The target, a thioredoxin domain-containing protein from Chitinophaga: MRLHTVLLGCGLLLSSVTMAQSVKGQLKGKIEMKQLTSDSAFAWFYTGVNRYDANTNMVNYIKTNKDKIQLVALVNTTDDASKKLLPAFYKVMILASVPEESIHLYGADNSGNTGNAVADGYKVKRVPVILVMRDGKEEGRISGSPKQTVEDDLAQIIMKMNNKKD

The starting binder, a nanobody: QVQLAESGGGLVQPGGSLRLSCSASGGFLFAFDMGWYRQAPGKQRELVASIGGLLDDSTNYADSVKGRFTISRDNVEKRVYLEMNNLKPEDTAVYYCNAKFGDDDYWGQGTQVTVSS

This is the structural model for those sequences.
């Protein structure tokens, strides 16, 4: 039917869990930033943000284009690949001044289940993944690890997006 | 774009106390170095207190306020506080909230603190 459908059932049943549930340091569902910054189980996140050195030129390119895109990240917070990718991604987002509301973060369990209908709509087979979205359409993704760096890969996706139509 | 709004200023007698609050929106507050600056009439803006970002929690205070003022932050509620005790007339100034990350530098509108008998 439609990729952008976010309502299910009768439309009166939207009162759902709005924050990810945490079991043994694994966040499942929609992750809010306060969950990553207020619990020492997630120290790897802010330590990783602090350590990551982002390429300034690529960050600046993302910054100039930040209002054209939405970012969706699906991760497993106990997974080494996710623990590497997510802090690097957020360092780049912070430096590029991407609005927090433009970034949608979801956690999956070891079976890949998010327990969240919106996240399931992206049809992601394996995490971690970062999707670059424009007007509800996926323009590109980083799966597992970037080919170059997070900022290089994102910049390349955005350049390709910009070259499709003028 | 981070937006900052200060509150809690006012008129107080010498020896009194005030608590300034700064609310932040539009950004990732946990990442920013936060600070309070003040500017008295005819003087340059000066640092009063700062607290490090990325959960560094390191604080720095101007010598004139050490032991009397305390900076703190609440990353969940996106607020920064300045507890001011044993206020003196020389603390009279407009107080500004500041947020810094990389080359980005954001300021609030300021709140007046007046210490007078």
């Amino acid at each position: 039917m439609r990729l952008h459908t976010v309502l299910l059932g009768c439309g009166l049943l939207l009162s759902s869990v709005t924050m990810a549930q945490s079991v043994k340091g694994q966040l499942k569902g929609k992750i809010e930033m306060k969950q990553l910054t207020s619990d020492s189980a997630f120290a790897w996140f802010y330590t990783g943000v602090n350590r990551y050195d982002a390429n300034t030129n690529m960050v600046n390119y993302i910054k100039t284009n930040k209002d054209k895109i939405q970012l969706v990240a699906l991760v497993n917070t106990t997974d080494d690949a996710s623990k590497k990718l997510l802090p690097a991604f957020y360092k780049v987002m912070i430096l590029a001044s991407v609005p927090e509301e433009s970034i949608h973060l979801y956690g999956a369990d070891n079976s890949g289940n998010t327990g969240n209908a919106v996240a399931d709509g992206y049809k992601v087979k394996r995490v971690p993944v970062i999707l670059v979205m424009r007007d509800g359409k996926e323009e590109g993704r980083i799966s597992g690890s970037p080919k170059q760096t997070v900022e290089d890969d994102l910049a390349q996706i955005i350049m390709k997006m910009n070259n499709k139509k003028d | 774009q981070v937006q900052l709004a200060e509150s809690g200023g006012g008129l107080v007698q010498p020896g009194g106390s005030l608590r300034l609050s700064c609310s932040a929106s539009g950004g990732f507050l946990f990442a920013f170095d936060m600070g309070w600056y003040r500017q008295a009439p005819g003087k340059q803006r000066e640092l009063v207190a700062s607290i490090g970002g990325l959960l560094d929690d390191s604080t720095n205070y101007a010598d004139s306020v050490k032991g009397r003022f305390t900076i703190s932050r609440d990353n969940v509620e996106k607020r920064v506080y300045l507890e001011m005790n044993n206020l003196k007339p020389e603390d009279t100034a407009v107080y500004y909230c500041n947020a810094k990350f990389g080359d980005d530098d954001y300021w609030g509108q300021g709140t007046q603190v007046t210490v007078s008998s």

The site was largely helical. It combined hydrophobic target residues, including M33, Y46, V49, Y90, I94 and L95, with charged ones such as D53, K63, K91, E100 and E101. Numbering is sequential along each chain, with no antibody scheme, and edited residues always belong to the binder. All structures and outcomes were computed rather than measured, so they may be mistaken.

Trial 1 was F30R/D103R/D104L. In CDR1, F30 had rested against target M33, T37 and F45. In CDR3, D103 had no steady partner, while D104 formed a salt bridge with target K63 and a hydrogen bond to target S97. The variant came out ahead in the prediction and became the running best. In a shifted pose, R30 touched target M33 and paired with target E100, L104 met target L95, and R103 remained unengaged. Binder K78 switched from target E100 to E101. The new charge pairing and hydrophobic contact may have outweighed the losses, but no single edit could be credited.

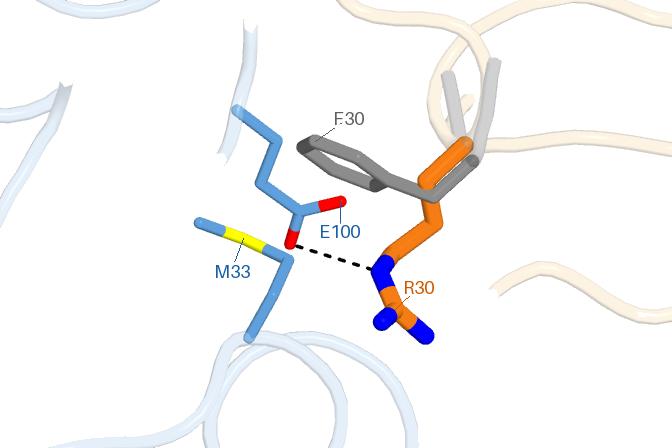
F30R beside target M33 and E100, with the old binder laid onto the new pose, the old side chain gray, the new one orange and target residues blue. In every panel, a dashed line is a polar contact in that particular model; the discussion ignores those that don't recur across predictions.

Trial 2 was F28H/L54V. F28 in CDR1 had nestled among target M33, Y90, I94, E100 and I103, and L54 in CDR2 had touched target T37 and V49. The pair underperformed severely in silico and was dropped. No reliable pose emerged. Polar histidine may have suited the mostly hydrophobic patch poorly, or valine may have lacked leucine's reach.

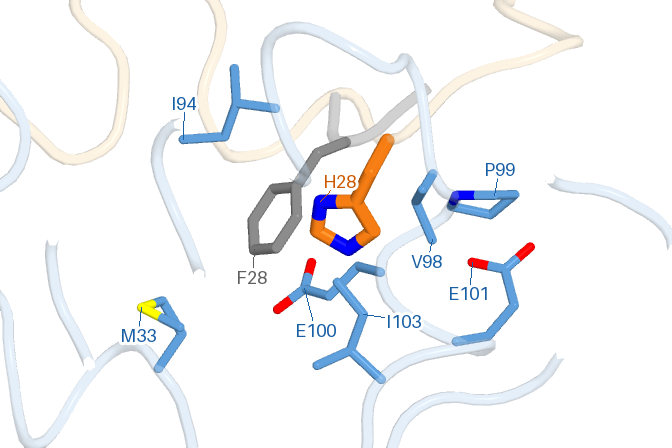
F28H laid onto the earlier pose, near target M33, I94, E100 and I103.

Trial 3 combined F28G/A31L/F101Y. F28 had occupied that same patch, A31 in CDR1 had touched target I94, and F101 in CDR3 had lain against target K91, I94 and L95. The set was computed to be highly unfavorable and was discarded. The binder could not be placed with confidence. Removing a ring, enlarging a small residue and adding a hydroxyl could each have disturbed the fit around target I94.

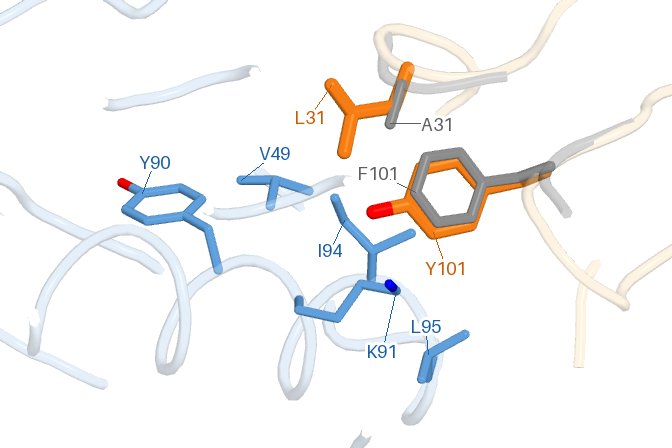
F101Y and A31L laid onto the earlier pose, with target V49, Y90, K91, I94 and L95.

Trial 4 made the single CDR3 edit G102D, at a glycine with no lasting target contact. It outperformed the running best in silico and was carried forward. D102 lay against target K91 and L95 and formed a salt bridge with the lysine. Nearby, binder F101 reached target V49, and binder R103 gained a salt bridge to target D53 and a hydrogen bond to target T56. Aspartate probably supplied a complementary charge, and replacing flexible glycine may also have steadied the loop.

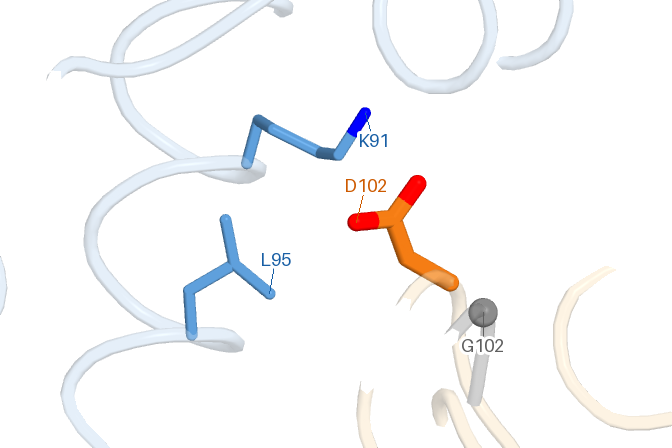
G102D with target K91 and L95.

Trial 5 was F32Y in CDR1, where phenylalanine had only grazed target I94. The prediction was essentially unchanged, and the running best stood. Y32 brushed target I94 and S97, perhaps too lightly for the added hydroxyl to matter.

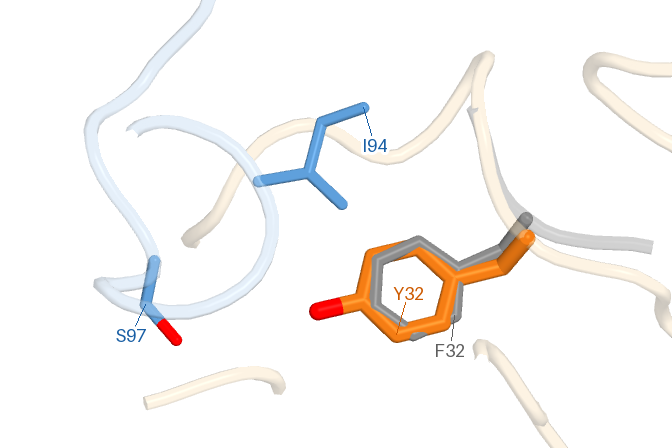
F32Y with target I94 and S97.

Trial 6 was L29F/F32Y, both in CDR1. L29 had made no steady contact, and F32 had skimmed target I94. This pair was computed to be favorable and became the running best. F29 also lacked a steady partner, and Y32 again brushed target I94 and S97. Since F32Y alone had been neutral, the gain seemed to require L29F, alone or together with the tyrosine. The contacts did not explain it.

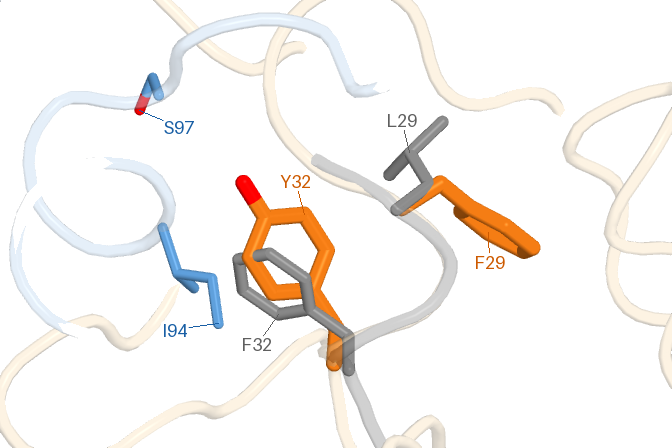
F32Y and L29F with target I94 and S97.

Trial 7 brought A31S/Y32A/L104I. A31 had sat against target I94, Y32 had lightly touched target I94 and S97, and L104 had leaned on target L95. The edits were expected to hurt greatly and were not kept. The model gave no dependable arrangement of the complex. Added polarity, a missing ring or a differently branched side chain might each have been responsible.

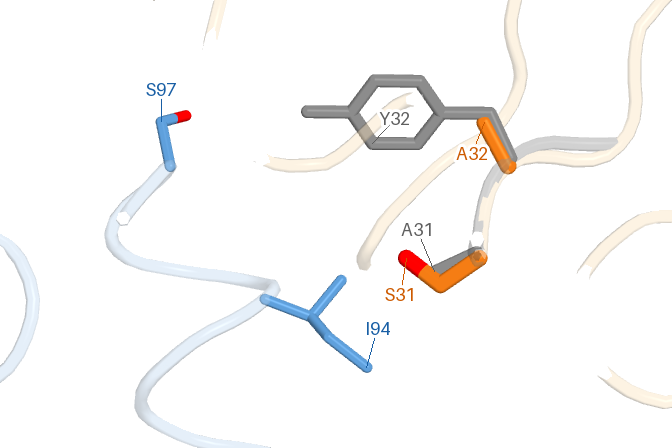
A31S and Y32A laid onto the earlier pose, beside target I94 and S97.

Trial 8 was the reversion R30F. The arginine had touched target M33 and formed a salt bridge with target E100. The variant came out behind in the prediction, so R30 stayed. F30 contacted target M33 and T37, and binder F28 gained contacts, but binder A31 lost target I94 and binder K78 lost target E101. This isolated edit suggested that arginine fitted better because it offered both an aliphatic stem for methionine and a positive tip for glutamate.

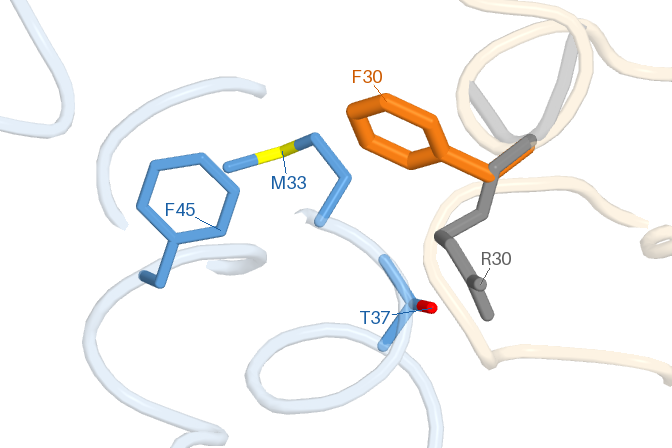
R30F with target M33, T37 and F45, the old binder laid onto the new pose.

Trial 9 was G27R/F28I in CDR1. G27 had made only glancing contact with target S97 through E100, while F28 had pressed against target Y90, I94, E100 and I103. The pair underperformed by a wide margin in silico and was set aside. R27 met target P99, I28 retained only target Y90 and I94, and binder R30 lost its salt bridge. Isoleucine probably filled the patch less fully, although G27R could have shared the blame.

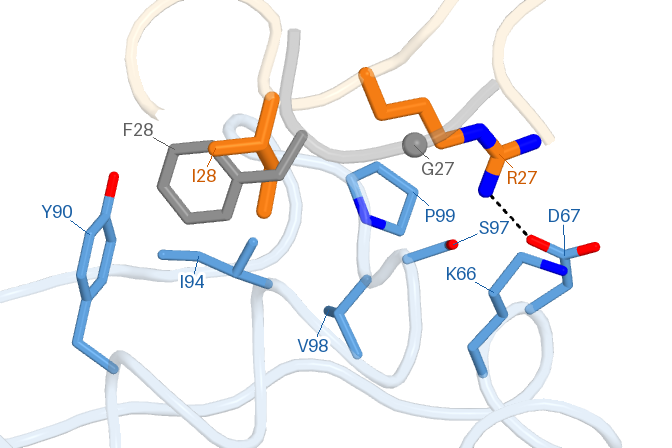
F28I and G27R with target residues including Y90, I94, S97 and P99.

Trial 10 combined L55F/F101N/Y106F. L55 in CDR2 had touched target Y46. In CDR3, F101 had spanned target V49, K91, I94 and L95, and Y106 had grazed target K63 and S97. The combination was computed to be strongly unfavorable and was dropped. No trustworthy pose was found. Exchanging the ring of F101 for a small polar amide was a plausible cause, though it was not tested alone.

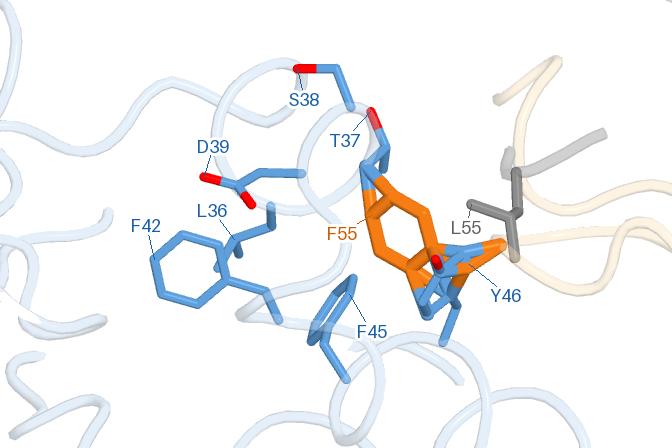
L55F with target residues including T37, F42, F45 and Y46.

Trial 11 was F28V, replacing the ring that had contacted target Y90, I94, E100 and I103. It came out far behind in the prediction, and F28 was retained. V28 kept the other partners but no longer reached target I103, and binder R30 lost its close packing with target E100. A new backbone hydrogen bond between binder G27 and target E100 did not compensate. The position apparently needed more hydrophobic bulk than valine provided.

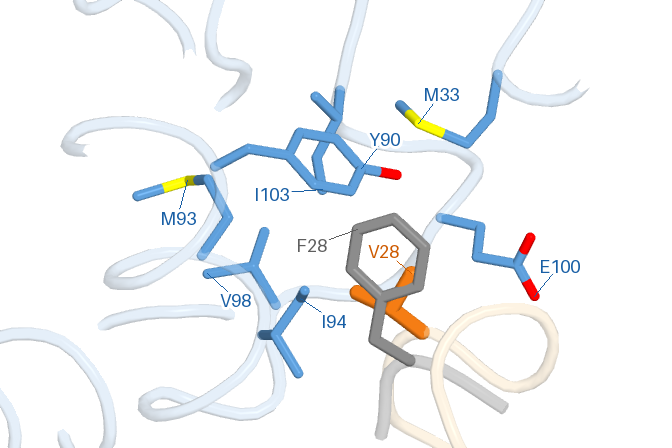
F28V with target residues including Y90, I94, E100 and I103.

Trial 12 was the double reversion R30F/D102G. R30 had engaged target M33 and E100, and D102 had engaged target K91 and L95. The change was expected to hurt, leaving the running best in place. F30 lay on target M33, T37 and F45, while G102 had no steady partner. The lost salt bridges were a likely cost, consistent with trials 4 and 8.

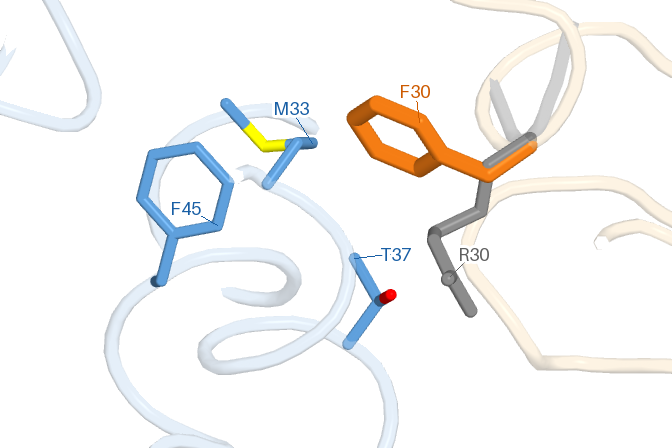
R30F near target M33, T37 and F45, with the old binder superimposed on the new pose.

Trial 13 was F101W/L104V in CDR3. F101 had covered target V49, K91, I94 and L95, and L104 had also touched target L95. The variant underperformed heavily in silico and was discarded. Its placement was too uncertain to assign contacts. Both edits preserved hydrophobic character, so size or shape probably mattered: tryptophan may have been too large, or valine too short.

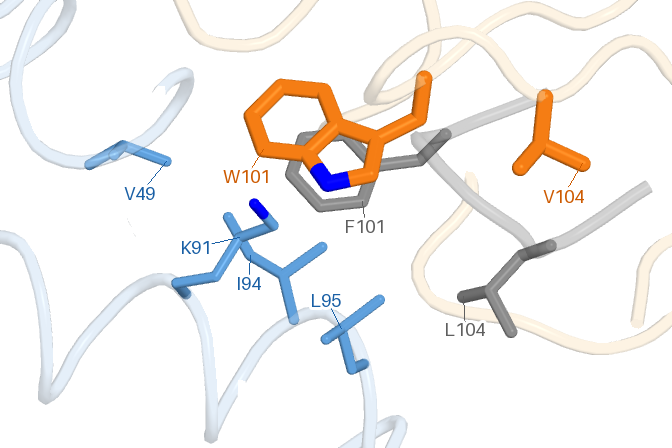
F101W and L104V with target V49, K91, I94 and L95.

Trial 14 restored starting residues through F29L/R30F/R103D. F29 had no steady contact, and R30 had engaged target M33 and E100. R103 had paired with target D53, hydrogen-bonded to target T56 and the backbone of target A54, and touched target L95. In the prediction this variant came out far behind, and it was not kept. The pose shifted, F30 returned to target M33, T37 and F45, and neither L29 nor D103 held a contact. The loss exceeded that of R30F alone, suggesting a further cost from removing R103's polar network, from F29L, or from both.

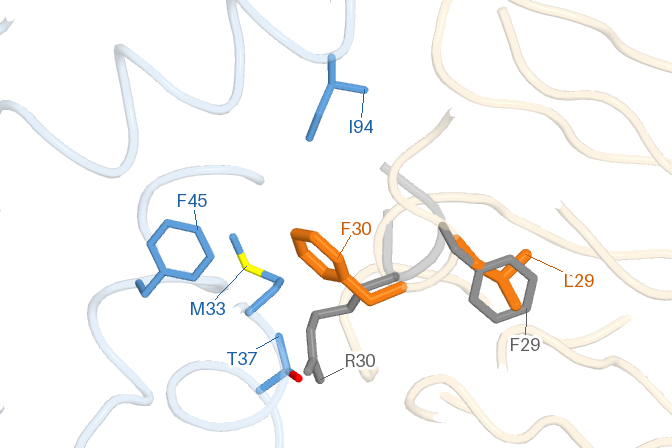
R30F and F29L with target M33, T37, F45 and I94, the old binder laid onto the new pose.

Trial 15 was L104F, at the CDR3 leucine that had rested on target L95. The edit was computed to be very unfavorable, so leucine stayed. F104 still touched target L95, but neighboring binder R103 lost its contacts with target D53, A54 and L95. The larger ring probably disturbed the loop, preserving its own contact at its neighbor's expense.

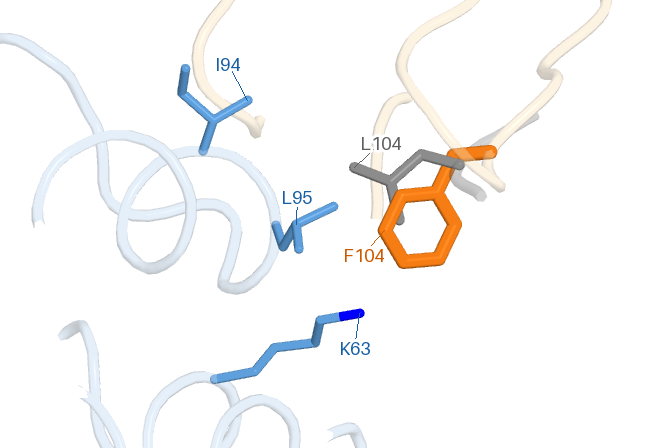
L104F with target K63, I94 and L95.

The overall best was the design from trial 6, carrying L29F/F30R/F32Y/G102D/D103R/D104L. It far outperformed the starting nanobody in silico, and its interface was predicted with confidence.

Its sequence: QVQLAESGGGLVQPGGSLRLSCSASGGFFRAYDMGWYRQAPGKQRELVASIGGLLDDSTNYADSVKGRFTISRDNVEKRVYLEMNNLKPEDTAVYYCNAKFDRLDYWGQGTQVTVSS

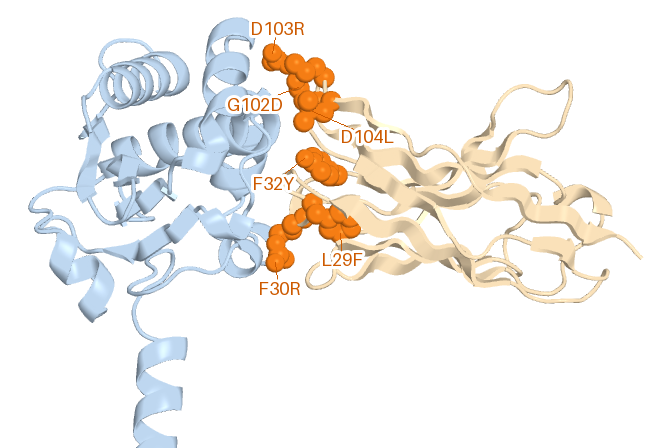
The whole final complex, with the target pale blue, the binder pale orange and side chains that differ from the start as orange spheres.

The predictions favored a hydrophobic core bordered by complementary charges. Binder F28 covered target Y90, I94 and I103, and binder F101 covered target V49, K91, I94 and L95. Around these rings, binder A31 met target I94, binder L104 met target L95, and binder L54 and L55 met target Y46. The favored charge pairs were binder R30 with target E100, binder D102 with target K91, and binder R103 with target D53, accompanied by framework K78 with target E101. Binder F29 with Y32 was also preferred, for no evident reason at the interface.

Single edits argued against shrinking binder F28 to valine, enlarging L104 to phenylalanine, or trading R30 for phenylalanine. The predictions also discouraged replacing binder A31, L54, L55 or F101, although that evidence came only from combined edits.